# Substitutions in a minibinder against carboxymuconolactone decarboxylase

The target was carboxymuconolactone decarboxylase from Actinomycetes.

Target sequence: MATGTTPVLDAAAEINAVSLSRTDLDPRTLMIARISALVAVDAPVGSYLMHIGPAAEVGLTVDDVEDVLVAVAPIVGTPRLLASARKIAEAFDLAIQIGAEDDIQ

Starting binder: SKKMELLLKIIIAYIKIAKLVYKIAKAINGDLAEPLEEVIKKLEKAKKEAENGGDPEEIKKKAREIKNELQDIIDKLQ

A model of the two together, with the target as the first chain:
């Protein structure tokens, strides 16, 4: 998919780099804020999948993610919360499959 | 093994997700929470099998099947 350089991917990387350089939030707090935003915008599974590694690197646990879901529930509502739970479960399933790709049959 | 360690962590994550969904389902309608008790029991059993050195491929298949069950229940809750 990302075999060729595209303006959209380049712009997204540049925006991410500027965001990281312009915040005084510690890495853990930044990740919590980003996961909250993913829930709020009903992000696709791929976005959750891309955040599993970075979340682990900053020390977020599944308990932390559960706490984020509980914290944003009054804002996003039960349907969005359930959709997020579904997508996060799928992201973990995909992470297992990607990690085991060398052991095909 | 590394593969079993990852699988165990993900099964634990599924248990936590299922318990969160259970609390939501019980608040909406207790009848919708009952299938989640079975999902949690199946996940706890898979967790014990992983801890006791079961076959990683069998456990991975079970975890995926149970995750699909969890997602089906979530879909019914909307």
């Amino acid at each position: 998919m990302a075999t060729g350089t595209t303006p959209v991917l380049d712009a997204a990387a540049e925006i991410n780099a500027v965001s990281l350089s312009r915040t005084d939030l510690d890495p853990r707090t930044l990740m919590i804020a980003r996961i909250s935003a993913l829930v709020a915008v009903d992000a696709p599974v791929g976005s959750y999948l891309m955040h599993i590694g970075p979340a682990a690197e900053v020390g977020l646990t599944v308990d932390d993610v559960e706490d984020v879901l509980v914290a944003v529930a009054p804002i996003v509502g039960t349907p969005r919360l359930l959709a997020s739970a579904r997508k996060i479960a799928e992201a973990f399933d995909l992470a297992i499959q990607i990690g085991a790709e060398d052991d095909i049959q | 093994s590394k593969k079993m360690e990852l699988l165990l962590k993900i099964i634990i994550a599924y248990i936590k997700i299922a318990k969160l969904v259970y609390k939501i389902a019980k608040a909406i309608n207790g009848d919708l929470a009952e299938p989640l008790e079975e999902v949690i029991k199946k996940l706890e059993k898979a967790k014990k099998e992983a801890e006791n050195g079961g076959d990683p491929e069998e456990i991975k298949k079970k975890a995926r099947e149970i995750k699909n069950e969890l997602q089906d229940i979530i879909d019914k809750l909307q």

All structures and effects here came from comparing computer predictions of the complex, not from measurements.

## Lys67Phe

Lys67, on the binder's third helix, lay against target Ala89 and formed salt bridges with Glu90 and Asp93. Replacing it with phenylalanine was predicted to be very harmful. No reliable binding mode emerged, perhaps because the ring could not make up for the lost charge pairing. The starting design remained the template, the best design so far.

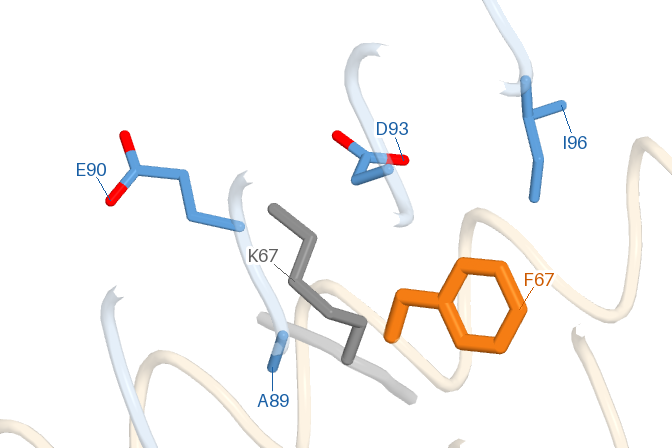
Lys67Phe beside target Ala89, Glu90, Asp93 and Ile96, with the old side chain gray, the new one orange and target residues blue. Here and below, any dashes link polar atoms that lie close in one sampled model; the discussion ignores those that don't recur across predictions.

## Lys67Val

The next candidate exchanged the same salt-bridging lysine for the smaller valine. The predicted effect was strongly deleterious. The binder's placement became uncertain, suggesting that this template relied on the lysine's contacts.

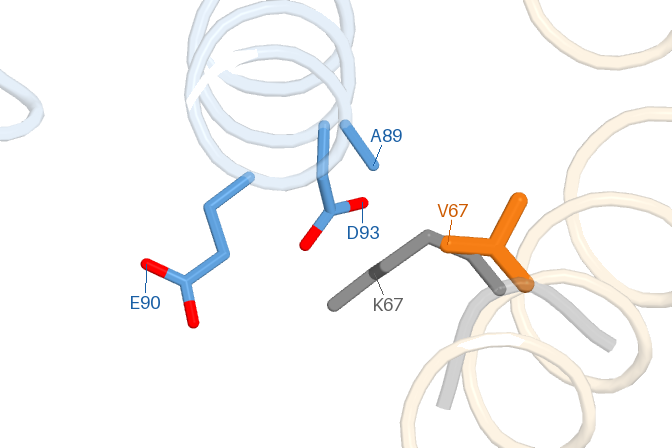
Lys67Val near target Ala89, Glu90 and Asp93.

## Leu7Ala

Binder Leu7, on the first helix, only grazed target Ile96. Trimming it to alanine was predicted to be highly harmful, leaving no convincing complex. So faint a contact hardly explained the result.

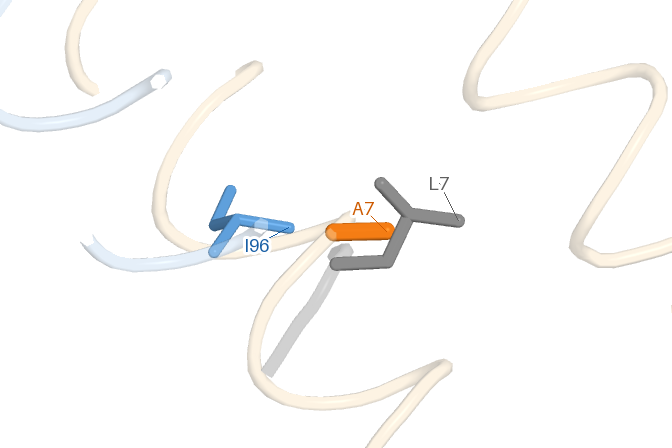
Leu7Ala next to target Ile96.

## Lys3His/Leu77Tyr/Gln78Met

Binder Lys3 brushed target Asp103, while at the far end Leu77 rested on target Leu82 and Gln78 skimmed Pro79 and Leu82. Together, the substitutions were predicted to be severely deleterious. The binder had no dependable position. Tyrosine may have crowded target Leu82, but no substitution could be blamed individually.

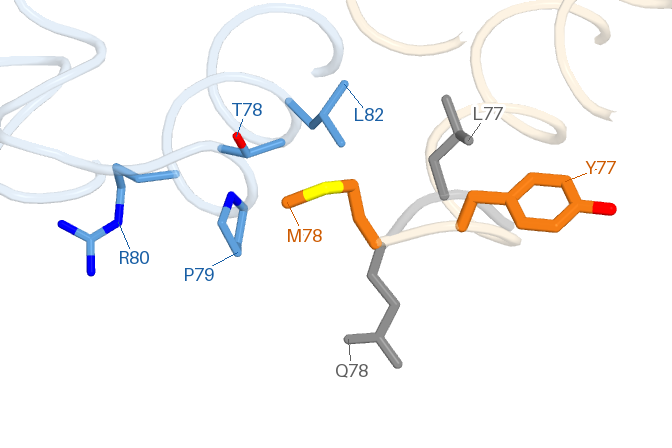
Gln78Met and Leu77Tyr, overlaid on the template's pose, with target Thr78, Pro79, Arg80 and Leu82.

## Ile10Phe/Ala13Pro/Lys16Leu

On the binder's first helix, Ile10 touched target Phe92 and Ile96, Ala13 met target Val62 and Phe92, and Lys16 paired with target Asp63. Predictions rated this combination very harmful and gave no trustworthy arrangement. A mid-helix proline, which interrupts backbone hydrogen bonding, was a plausible cause, as was the lost salt bridge.

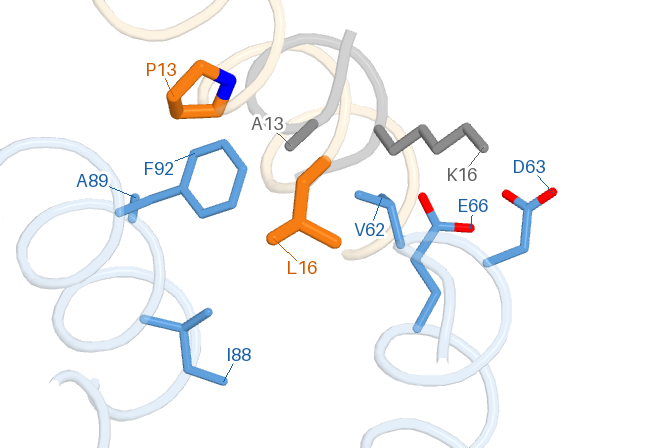
Lys16Leu and Ala13Pro facing target Val62, Asp63, Glu66 and Phe92.

## Lys3Leu

This candidate changed only binder Lys3, which had made glancing contact with target Asp103. Leucine was predicted to be beneficial. It packed against target Ala100 and Asp103, and its backbone hydrogen-bonded to Asp103. A nonpolar side chain probably settled more readily beside the alanine. This became the template.

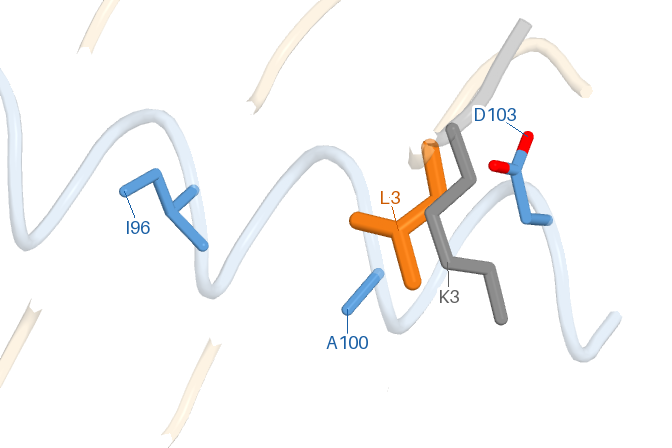
Lys3Leu with target Ile96, Ala100 and Asp103.

## Lys9Thr/Ala13Leu

Binder Lys9 had no lasting target contact, and Ala13 offered just a methyl group to target Val62 and Phe92. The pair was predicted to be helpful, and both were carried forward.

Leu13 additionally reached target Val65, while Thr9 brushed Val62. Binder Lys16 gained a salt bridge to target Glu66, although Leu3 lost its packing on target Ala100. Better filling of a hydrophobic patch seemed the likeliest reason, but neither substitution was tested alone.

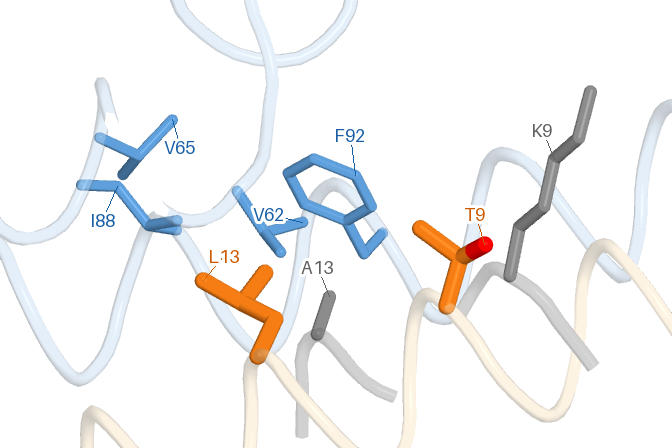
Ala13Leu and Lys9Thr against target Val62, Val65, Ile88 and Phe92.

## Leu13Ile/Lys67Arg

Binder Leu13 now covered target Val62, Val65 and Phe92, and Lys67 still paired with target Glu90 and Asp93. Changing both was predicted to be strongly deleterious, and no credible complex formed. Hydrophobicity and charge were preserved, so side-chain shape probably mattered at one or both sites.

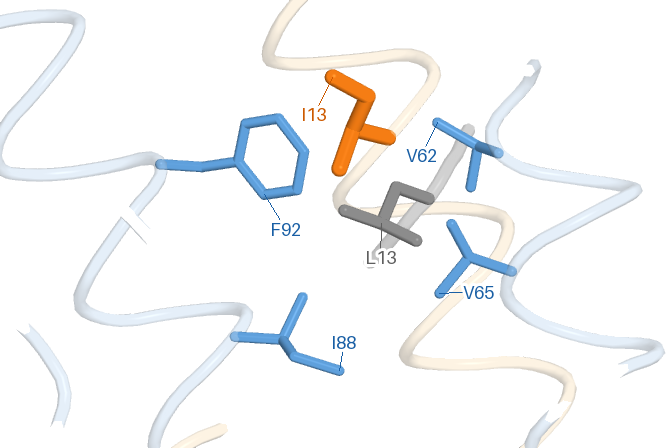
Leu13Ile among target Val62, Val65, Ile88 and Phe92.

## Thr9Ser/Ile74Thr

Binder Thr9 lightly touched target Val62, and Ile74 leaned on target Leu82 and Arg86. In the predictions, these substitutions were very harmful, leaving the docking unresolved. Placing a hydroxyl beside target Leu82 may have spoiled nonpolar packing, though the serine could have contributed.

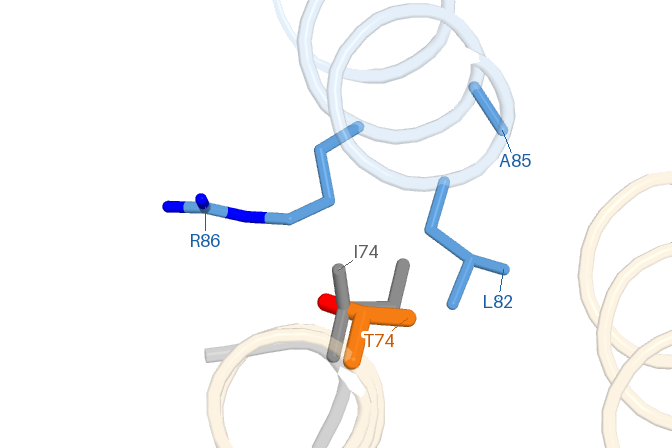
Ile74Thr beside target Leu82, Ala85 and Arg86.

## Asp75Asn

Binder Asp75 formed a salt bridge with target Arg86. Its neutral counterpart, asparagine, was predicted to be highly deleterious. The new residue scarcely reached the arginine. Because the two side chains are nearly the same size, the result pointed to the negative charge as the useful feature.

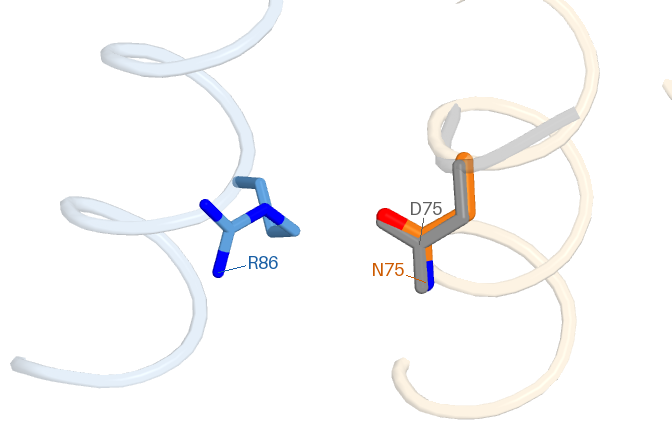
Asp75Asn opposite target Arg86.

## Ile10Gln/Lys67Phe

Binder Ile10 sat on target Phe92 and Ile96, and Lys67 bridged target Glu90 and Asp93. This pair of substitutions was predicted to do considerable harm.

Gln10 kept those neighbors and hydrogen-bonded to target Asp93, while Phe67 lay on target Ala89 and Glu90. The lysine's salt bridges disappeared, as did binder Tyr14's hydrogen bond to the target Asp93 backbone. The new contacts apparently did not repay those losses.

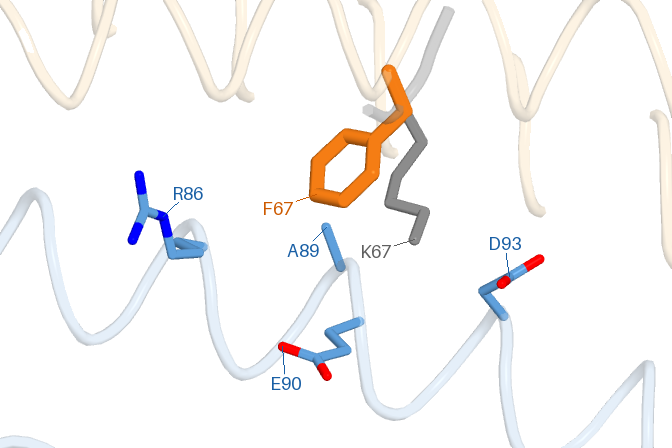
Lys67Phe with target Arg86, Ala89, Glu90 and Asp93.

## Tyr14Trp/Ile24Gln/Leu77Met

Binder Tyr14 hydrogen-bonded to the target backbone at Ala89 and Asp93. Binder Ile24 and Leu77 both touched target Leu82, with Ile24 also meeting Thr78. The combined effect was predicted to be severely deleterious, with no well-defined binding mode. Losing the tyrosine hydroxyl or adding polarity near target Leu82 could have been responsible.

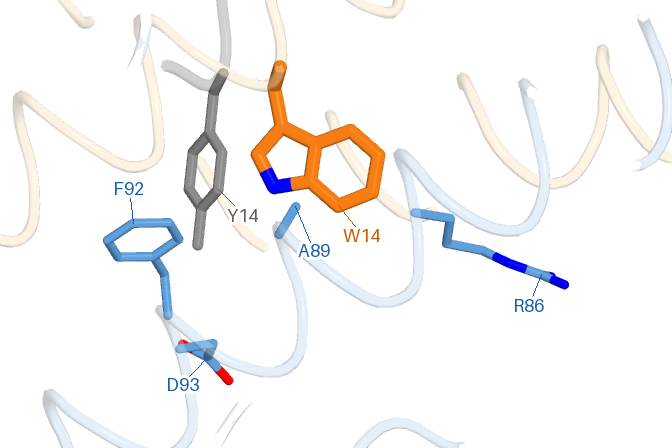
Tyr14Trp near target Arg86, Ala89, Phe92 and Asp93.

## Leu13Ala/Lys67His/Gln71Ile

Binder Leu13 occupied the hydrophobic patch, Lys67 held the target's acidic pair, and Gln71 hydrogen-bonded to target Glu90 and the Arg86 backbone. Replacing all three was predicted to be very harmful.

Ala13 fell short of target Val65, His67 touched the acids without salt bridges, and Ile71 simply rested on target Arg86. Giving up packing and polar contacts on both helices at once may have been too costly.

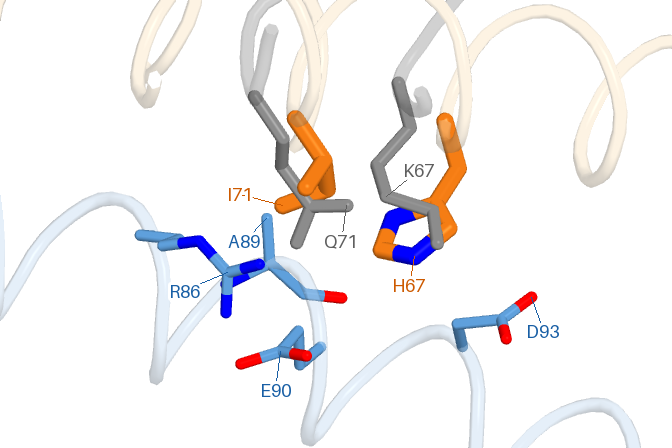
Lys67His and Gln71Ile across from target Arg86, Ala89, Glu90 and Asp93.

## Leu13Phe/Val21Ile/Arg64Tyr

Binder Leu13 contacted target Val62, Val65 and Phe92, Val21 met target Leu82, and Arg64 formed a salt bridge with target Asp93. Prediction marked the substitutions as strongly deleterious. The binder could not be placed reliably. Phenylalanine may have been too bulky for the patch, but the other changes, including the lost charge, clouded that reading.

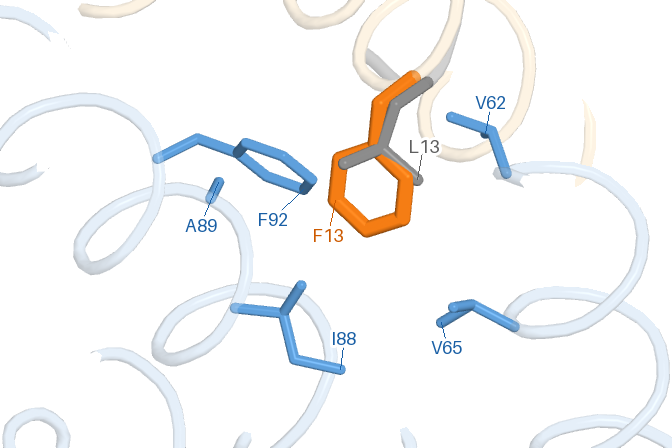
Leu13Phe amid target Val62, Val65, Ile88, Ala89 and Phe92.

## Gln71Val

Binder Gln71, with its hydrogen bonds to target Arg86 and Glu90, was next changed alone. Valine was predicted to be helpful and joined the template. It packed against both residues, and binder Leu20 picked up target Leu81. Charged side chains also have nonpolar stems, and covering these may have been worth more than hydrogen bonds that compete with water.

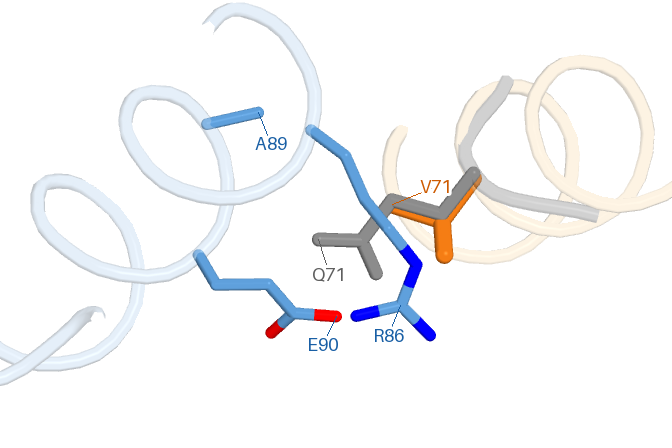
Gln71Val against target Arg86, Ala89 and Glu90.

## Ile10Ala/Lys48Glu/Lys67Val

Binder Ile10 touched target Phe92 and Ile96, Lys48 on the second helix had no stable target contact, and Lys67 retained its salt bridges to target Glu90 and Asp93. The trio was predicted to be beneficial, making this candidate the template.

Ala10 kept its neighbors, Glu48 stayed off the interface, and Val67 lay on target Ala89 and Asp93. Binder Leu6 gained target Phe92 and Ala95, and Leu3 regained target Ala100, perhaps because the smaller alanine let the helix settle closer. Lys67Val alone had been predicted to be very harmful in the starting design, so its effect seemed to depend on the accompanying or earlier substitutions.

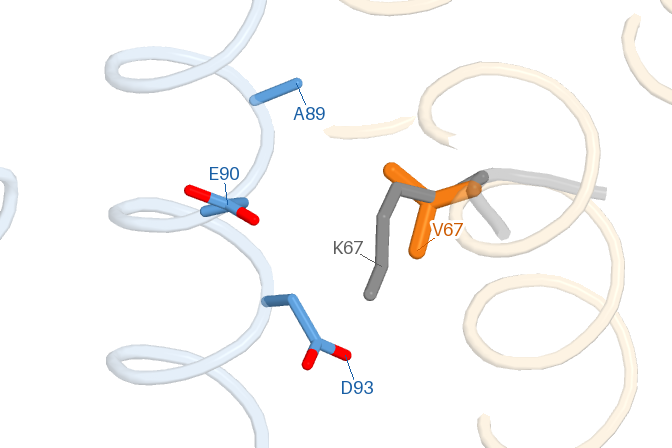
Lys67Val alongside target Ala89, Glu90 and Asp93.

## Tyr14Phe/Pro35Ala/Lys60Leu

Binder Tyr14 touched target Ala89 and Phe92 and hydrogen-bonded to the Asp93 backbone. Binder Pro35 made no persistent target contact, and Lys60 lay on target Ile96 and Ala100. The predicted effect was roughly neutral, so the template stayed.

Phe14 kept the ring's packing without the hydrogen bond, Ala35 remained uninvolved, and Leu60 touched only target Ile96. Binder Leu6 lost packing, while Ile17 gained target Ile88 and Arg64 hydrogen-bonded to target Gln97. Gains and losses may have canceled, and the hydroxyl appeared dispensable here.

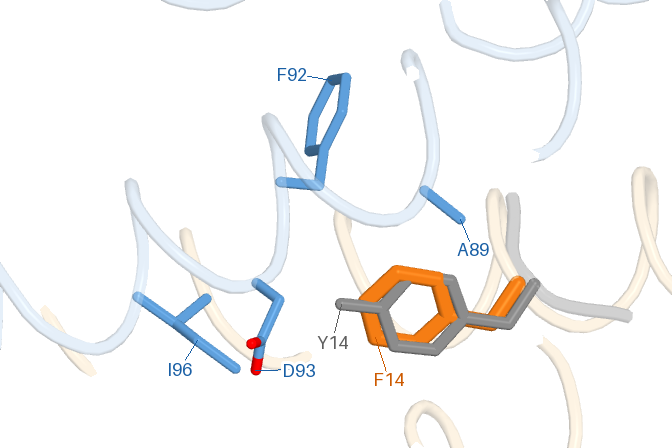
Tyr14Phe with target Ala89, Phe92, Asp93 and Ile96.

## Lys3Leu/Lys9Thr/Ile10Ala/Ala13Leu/Lys48Glu/Lys67Val/Gln71Val

The best design carried these seven substitutions, which together were predicted to be highly beneficial relative to the start.

Final binder: SKLMELLLTAIILYIKIAKLVYKIAKAINGDLAEPLEEVIKKLEKAKEEAENGGDPEEIKKKAREIVNELVDIIDKLQ

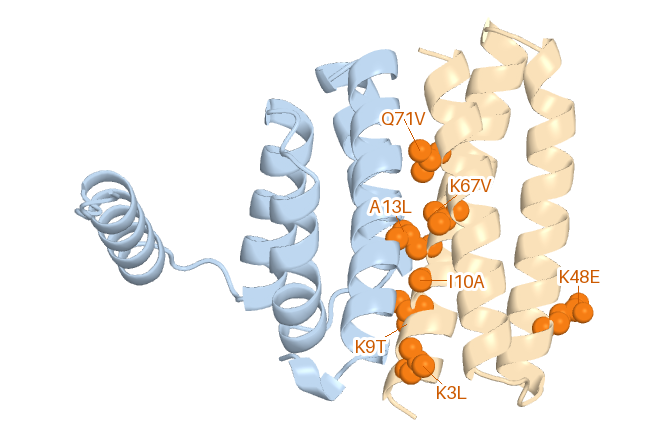
The final complex, with the target pale blue, the binder pale orange and the substituted side chains as orange spheres.

## What the target wanted

The predictions favored a largely nonpolar face on the binder's first helix. Leucine at position 3 reached target Ala100, while Leu6, a small residue at 10, leucine at 13 and tyrosine or phenylalanine at 14 gathered around target Phe92. Binder Val21, Ile24, Ile74 and Leu77 enclosed target Leu82.

Complementary charges accompanied that packing. The clearest case was binder Asp75 with target Arg86, and the best design also paired Lys16 with target Asp63 and Glu66, and Arg64 with target Asp93. Compact valine suited binder position 71, but was favored at 67 only alongside other substitutions.

The predictions argued against neutralizing binder Asp75, shortening Leu7 or putting phenylalanine at 67. Less certainly, since these changes came in combinations, they also disfavored replacing Leu13, putting proline within the first helix and bringing polar side chains up to target Leu82.